Editing a minibinder against protein-N(pi)-phosphohistidine--D-fructose phosphotransferase

Target sequence: MTTRAGRDEIQPFSSERNLHIVAVTACATGVAHTYMAAEQLEKLAKQYHFAIKIETQGVLGLKNPITDKDIFESELAIIASDITIDNPSRFDGCRILNVCINSLLLKPAEVIAAMRKSLNLPRGNVIDL

Starting binder: MSEEEREMAMDLLSLLTKEQILALAKEFAEFFGMPLYEKKITEASDRMSKEELAEDFVEAMAMKMEQNPGNEELKRWMRFLKFRFRFLKRNQ

Here is the predicted structure of the unmutated complex.
């Protein structure tokens, strides 16, 4: 009789190459939402094995800016913001996932599912989660 | 957190100094494993009024409570804050 081991059901994004994601987190006031969202995204990147660069916009100013080179090298932009981000047109033509910070913090599995959906669609698709 | 609970938290924090509020926010961040928030609230504190810092801390607590819906963790934290609050007032 053959015994089957259970499998880990977490599906990484990258198998043989690094998946590069860019993100912006922003909130109107304070630091809590902006940086809790950034921390969640970094946690997800480690858990699901993708590379991420996160720009933050808030009371500390714009930090870690996403450049045109970063966008060119990326597969998807995650806009995790409660406000209109600075210079949003730089992402025109990218795969874009729009998510409010509350959903990112409370429903990370849904964010991962939306990322997978977006990556299976052509560039220029926009998903509003 | 309900709007009433947010108002209660703001009322309690209004009795503290800005430095005391920051210390509580950092203790909260340590308790819930939020090292990025701890770093950034510390960096931002000089650019924020006492009220802004308190509002930001209340928002962080509200979000963390929703991420951890077990009421027991909330009850433990609220008891900790109440005890710490009495200590801080006594030493003013």
């Amino acid at each position: 009789m053959t015994t089957r081991a259970g499998r880990d059901e977490i599906q990484p994004f990258s198998s043989e190459r690094n998946l590069h994601i860019v993100a912006v987190t922003a909130c109107a006031t304070g630091v809590a939402h902006t940086y809790m969202a950034a921390e969640q995204l970094e946690k997800l990147a480690k858990q699901y094995h993708f590379a991420i660069k996160i720009e933050t916009q808030g009371v500390l100013g714009l930090k870690n800016p996403i450049t045109d080179k970063d966008i060119f090298e990326s597969e998807l932009a995650i806009i995790a913001s409660d406000i209109t981000i600075d210079n949003p047109s730089r992402f025109d033509g990218c795969r874009i996932l729009n998510v409010c910070i509350n959903s990112l913090l409370l429903k990370p599995a849904e964010v991962i599912a939306a990322m997978r959906k977006s990556l299976n669609l052509p560039r220029g698709n926009v998903i509003d989660l | 957190m309900s709007e009433e609970e947010r108002e209660m938290a703001m009322d309690l924090l209004s009795l503290l100094t800005k430095e005391q509020i920051l210390a509580l926010a950092k203790e909260f961040a340590e308790f819930f494993g939020m090292p990025l928030y701890e770093k950034k609230i510390t960096e931002a504190s000089d650019r924020m009024s006492k009220e802004e810092l308190a509002e930001d801390f209340v928002e962080a607590m509200a979000m963390k409570m929703e991420q951890n819906p077990g009421n027991e963790e909330l009850k433990r934290w609220m008891r900790f804050l109440k005890f710490r609050f009495r200590f801080l007032k006594r030493n003013q």

All structures and outcomes here were predicted by computation, and none was measured.

1. Met34Phe was worth a look because it impaired predicted binding relative to the starting binder, the first template. This loop methionine lay against target Met36, and phenylalanine kept that contact while reaching target Glu39. Farther away, binder Gln67 slipped off target Leu105, so the rigid ring may have shifted the binder's seating.

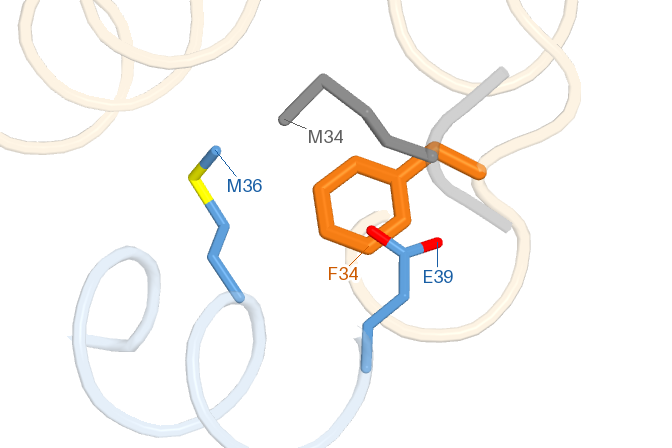
Met34Phe beside target Met36 and Glu39, with the old side chain gray, the new one orange and target residues blue. In every panel, a dashed line is a polar contact in that particular model; the text goes by what most predictions agree on, which may be fewer bonds.

2. What Asp56Asn, Glu59Asn and Gln67Ile did to predicted binding was weaken it greatly, leaving no reliable docking. In the template, Asp56 hydrogen-bonded to the backbone of target Val31 and Ala32, Glu59 to target His33, and Gln67 to the backbone of target Leu105. Losing both carboxylates was a plausible cause, though the three edits could not be separated.

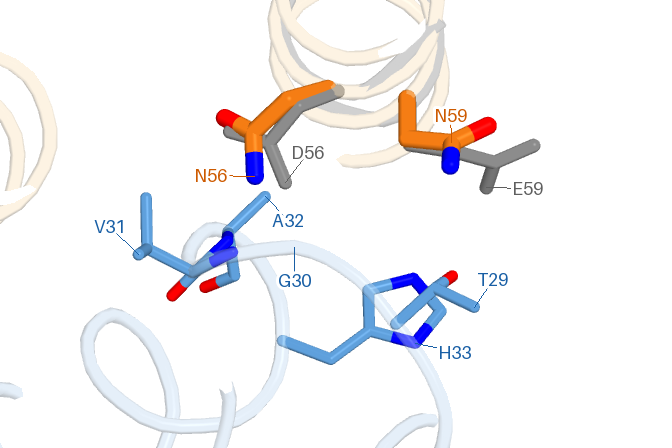
Asp56Asn and Glu59Asn, overlaid on the template's pose, near target residues Thr29 to His33.

3. Computationally, the Glu43Asn mutant bound less well than the template. Asparagine still touched target Leu60, but binder Glu59 lost its hydrogen bond to target His33, and binder Gln67 its packing against target Leu105. The local contact did not explain the decline.

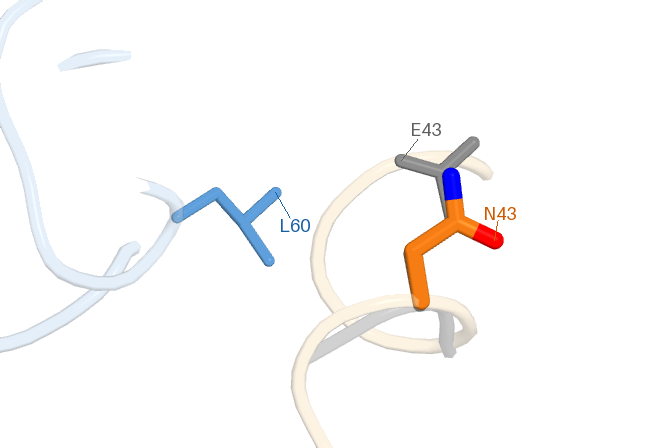
Glu43Asn beside target Leu60.

4. Pro35Lys, Lys40Gln and Glu59Asp together were of interest because they left predicted binding about the same. Lys35 made a backbone hydrogen bond to target Glu39, which proline had only grazed. Gln40 stayed against target Tyr35 and Leu60 and hydrogen-bonded to target Lys63, which also formed a salt bridge with binder Glu43. The shorter Asp59 hardly reached target His33, and binder Gln67 lost its packing, so gains and losses may have cancelled.

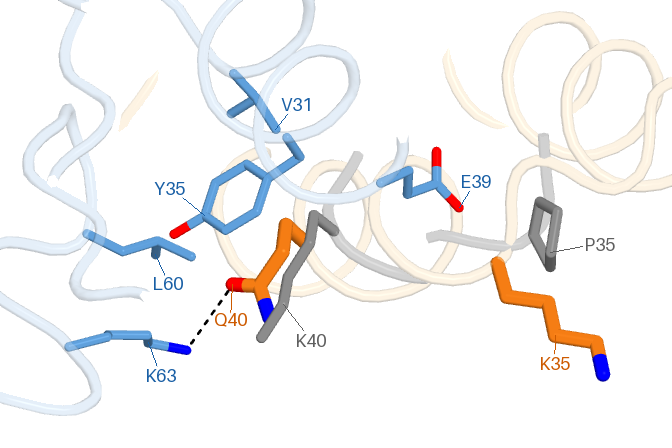
Lys40Gln and Pro35Lys with target Tyr35, Glu39, Leu60 and Lys63.

5. The effect of Met63Asn was to weaken predicted binding drastically, and the mutant could not be placed with confidence. From helix 4, methionine had spanned target Met36, Asn102, Leu105 and Leu106. A short, polar amide presumably could not cover that largely hydrophobic patch.

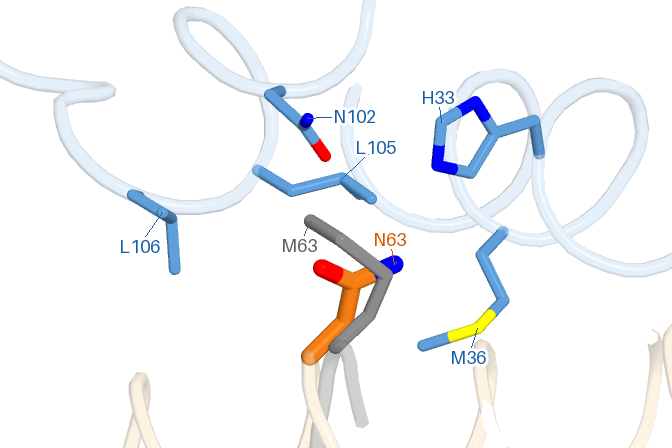
Met63Asn among target His33, Met36, Asn102, Leu105 and Leu106.

6. In the computed complex, Gln67Met bound more favorably than the template, and this mutant replaced it. Methionine gave up glutamine's hydrogen bond to the backbone of target Leu105 but kept the packing against that residue. A nonpolar partner for the leucine was apparently worth more than the bond.

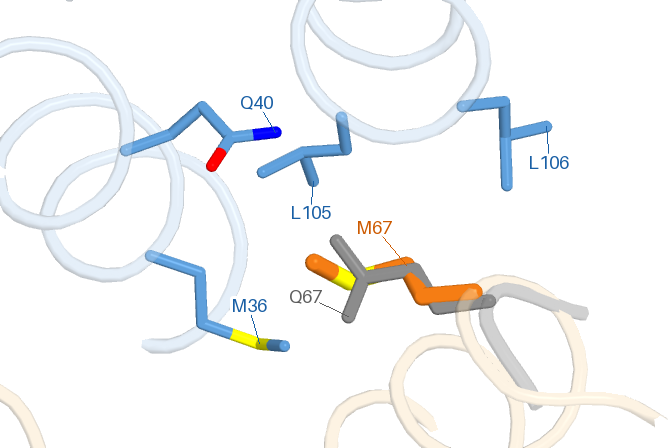
Gln67Met near target Met36, Gln40, Leu105 and Leu106.

7. Glu59Asn alone merited a look because it severely impaired predicted binding. Glutamate had touched and hydrogen-bonded to target His33, whereas asparagine held no lasting contact, and new packing of binder Met63 against target Asn102 did not compensate. Since the similarly short aspartate was tolerated in mutant 4, albeit with other edits, charge may have mattered more than reach.

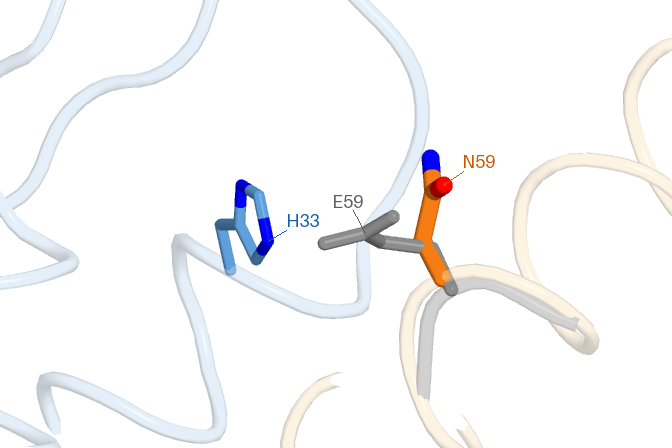
Glu59Asn beside target His33.

8. What Phe31Lys, Lys40Phe and Arg47Lys did to predicted binding was strengthen it, and all three entered the template. Position 31 made no stable target contact either way, and position 47 stayed against target Leu60. Phe40, in helix 3, kept target Tyr35 and Leu60 and added Lys63. Binder Glu43 gained a salt bridge to that lysine and binder Lys64 reached target Met36, although binder Glu59 let go of target His33. A ring in place of a positive charge near target Lys63 made chemical sense, but no edit was isolated.

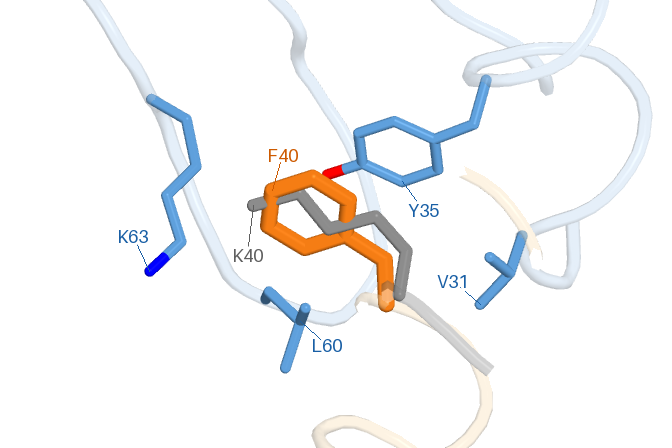
Lys40Phe with target Val31, Tyr35, Leu60 and Lys63.

9. Computationally, the binder carrying Leu53Phe outperformed the template and became the new one. Neither side chain at this helix 4 position held a steady target contact. Binder Met48 came to rest on target Gly30 while binder Ala44 left target Leu60, suggesting an indirect effect through the binder's own packing.

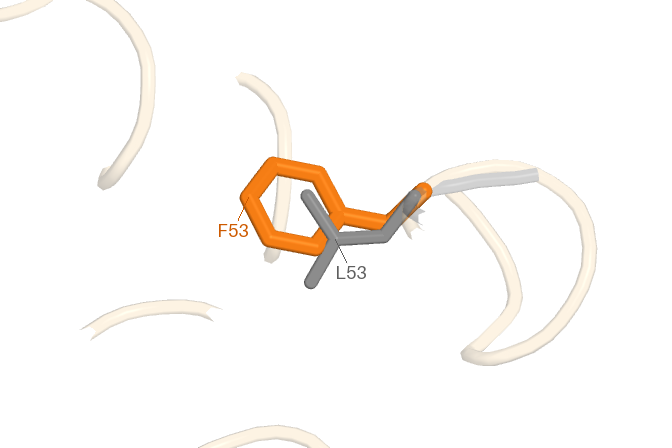
Leu53Phe, with no target residue close enough to be drawn.

10. Pro35Asn, Leu36Asn and Lys47Tyr were notable because they impaired predicted binding. Asn35 traded packing on target Glu39 for a backbone hydrogen bond, Asn36 lost target Ala38 but hydrogen-bonded to target Glu42, and Tyr47 stayed on target Leu60. Binder Tyr37 lost its backbone bond to target Glu39, and binder Phe40 and Lys64 each lost a contact. The new polar bonds seemingly did not repay these losses.

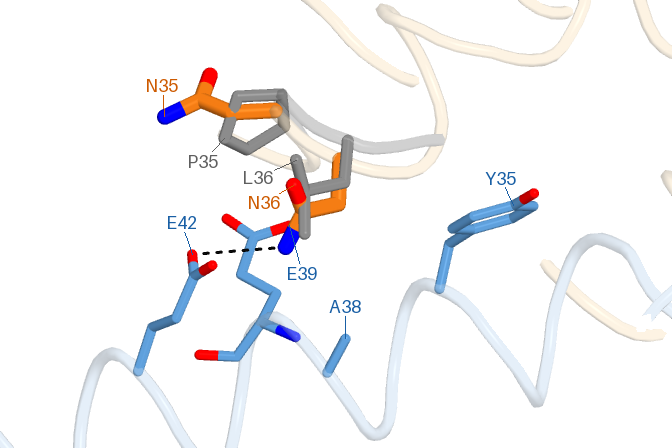
Leu36Asn and Pro35Asn against target Tyr35, Ala38, Glu39 and Glu42.

11. What Phe40Trp did to predicted binding was leave it essentially as it was. The indole met the same target residues, Tyr35, Leu60 and Lys63. Binder Ala44 regained target Leu60 while binder Tyr37 lost target Val31, so the larger ring fitted without evident benefit.

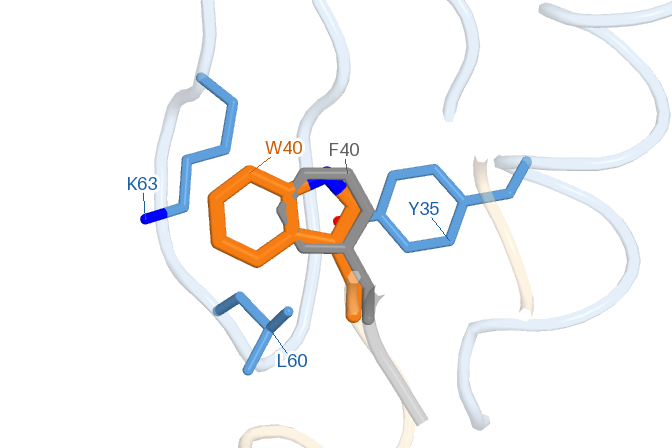
Phe40Trp among target Tyr35, Leu60 and Lys63.

12. As modelled, the Glu66Arg mutant bound comparably to the template. Both side chains lay against target Leu106. Tolerance of the charge reversal suggested that this contact relied on the aliphatic stem they share.

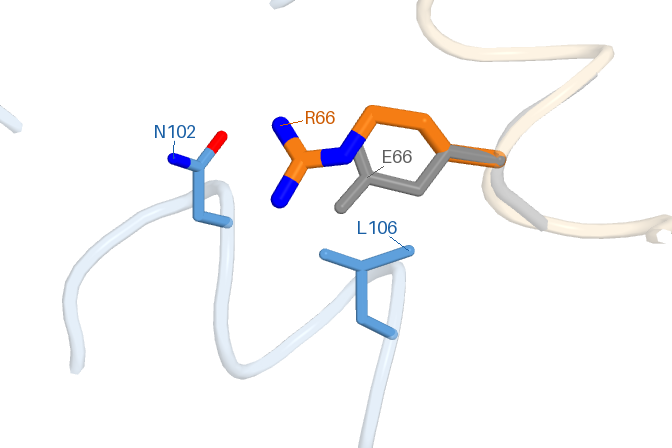
Glu66Arg near target Asn102 and Leu106.

13. Phe40Tyr was worth examining because it scarcely moved predicted binding. Tyrosine retained the contacts with target Tyr35, Leu60 and Lys63, and its hydroxyl found no new bond. The site appeared to accept these aromatic rings interchangeably.

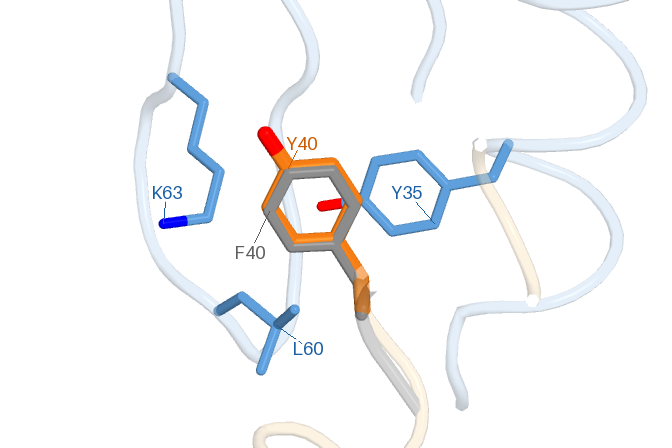
Phe40Tyr among target Tyr35, Leu60 and Lys63.

14. The effect of Phe40Glu on predicted binding was to weaken it. Glutamate still touched target Tyr35 and Leu60, and it replaced the packing on target Lys63 with a salt bridge. That exchange probably cost more in nonpolar burial than it returned, particularly as binder Glu43 already paired with the lysine.

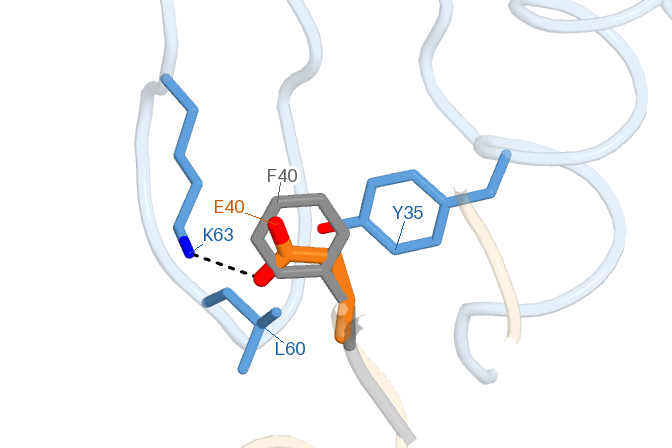
Phe40Glu among target Tyr35, Leu60 and Lys63.

15. Computationally, Ala60Asp bound far less well than the template. The alanine, in helix 4, had only brushed target Ala32 and Met36. Aspartate pressed against Ala32, while binder Pro35 lost target Glu39 and binder Phe40 and Glu43 both lost target Lys63. A larger, charged group in this close, nonpolar spot probably pushed the partners out of register.

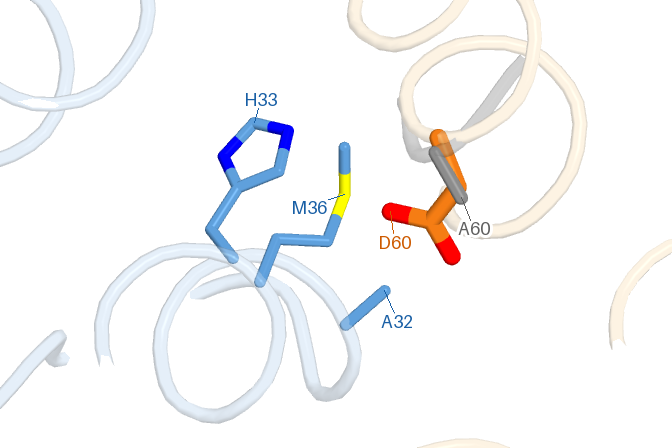
Ala60Asp facing target Ala32, His33 and Met36.

16. Lys64Ala deserved a look because it left predicted binding roughly unchanged. Lysine had rested on target Met36, but close to the like charge of target Lys43. Alanine gave up most of that packing, and binder Pro35 left target Glu39; relief from repulsion may have offset both.

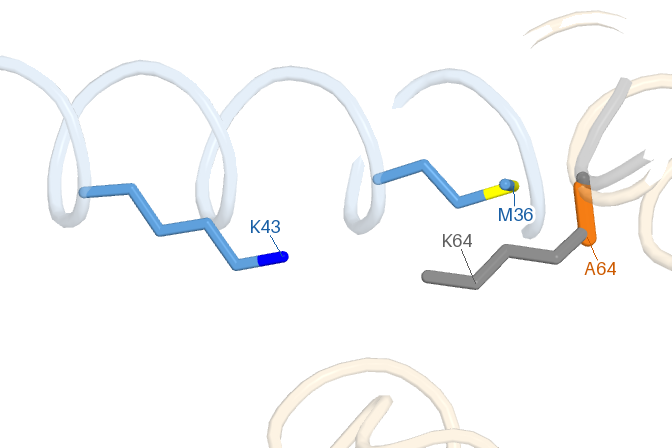
Lys64Ala near target Met36 and Lys43.

17. What Leu36Phe, Ala44Met and Glu66Asp did to predicted binding was reduce it. Phe36 added target Glu42, and Met44 extended from target Val31 to Tyr35 and Leu60, while Asp66 nearly lost target Leu106. Binder Glu59 gained a backbone hydrogen bond with target His33, but binder Tyr37 left target Val31, and binder Met48 and Asp56 left target Gly30. The added bulk may have lifted the binder off that loop.

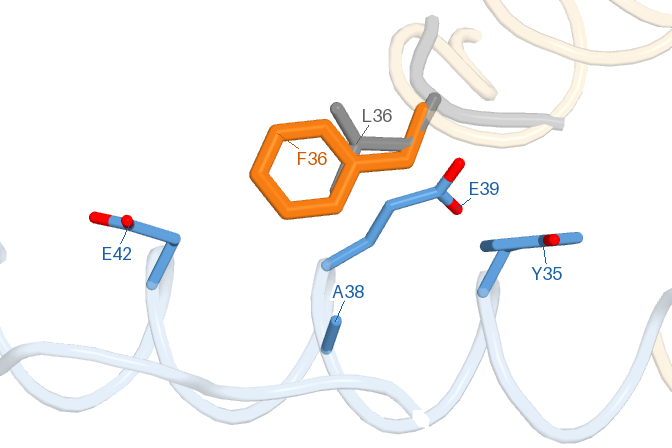
Leu36Phe against target Tyr35, Ala38, Glu39 and Glu42.

18. In the prediction, the Asp56Trp mutant bound much more poorly than the template. Tryptophan still touched target Val31 and Ala32 but lost Gly30 and both hydrogen bonds to the target backbone. Binder Leu36, Tyr37 and Ala44 also shed contacts. Aspartate probably accepted bonds from backbone amides where the target's loop enters a helix, a job an indole cannot do.

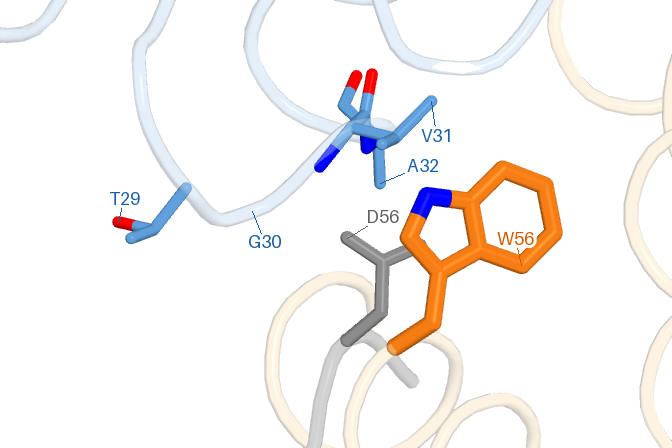
Asp56Trp beside target Thr29, Gly30, Val31 and Ala32.

19. Ala44Val, Ala60Val and Lys64Tyr were of interest because they sharply impaired predicted binding. Val44 touched target Leu60 instead of Val31, while Val60 and Tyr64 both lay against target Met36. Binder Leu36, Tyr37 and Phe40 lost target Tyr35, Val31 and Lys63, respectively. Crowding at the former alanines was plausible, though no single edit could be blamed.

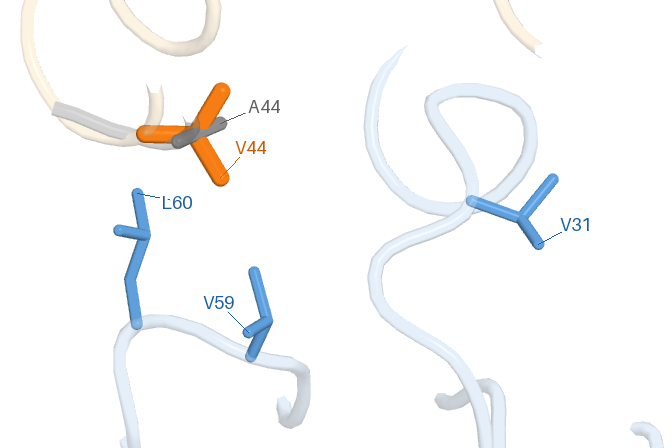
Ala44Val near target Val31, Val59 and Leu60.

The best design was mutant 9, carrying Phe31Lys, Lys40Phe, Arg47Lys, Leu53Phe and Gln67Met. It had a confidently modelled interface and was predicted to bind far better than the starting binder.

Final binder: MSEEEREMAMDLLSLLTKEQILALAKEFAEKFGMPLYEKFITEASDKMSKEEFAEDFVEAMAMKMEMNPGNEELKRWMRFLKFRFRFLKRNQ

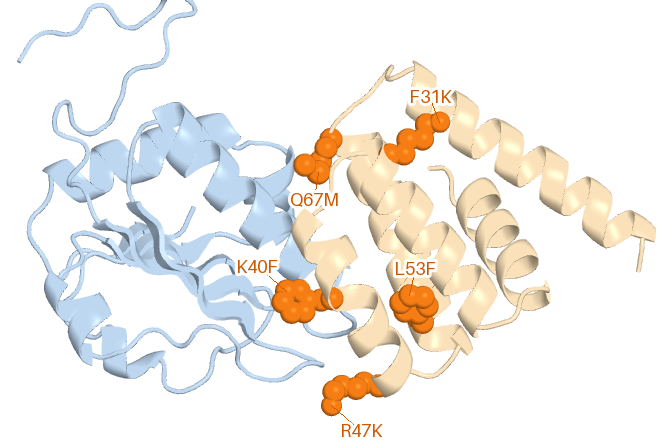
The final complex, with the target pale blue, the binder pale orange and side chains that differ from the start as orange spheres.

The predictions favored a polar anchor flanked by nonpolar packing. Binder Asp56 provided the anchor at the backbone of target Val31 and Ala32, and an acid at binder position 59 seemed preferable even without a lasting bond to target His33. On one side, binder Met63 and Met67 covered the patch formed by target Met36, Leu105 and Leu106. On the other, an aromatic ring at binder position 40 suited target Tyr35, Leu60 and Lys63, supported by binder Leu36 and Tyr37 and the Glu43 salt bridge. Binder Phe53 helped indirectly, while positions 64 and 66 tolerated some change.

The predictions argued against a short polar residue at binder position 63, an acid at 40, replacing Asp56 and enlarging Ala60. Bulk at 44 was also suspect, though it was only tried in combination. New hydrogen bonds and salt bridges did not pay when they came at the expense of existing packing.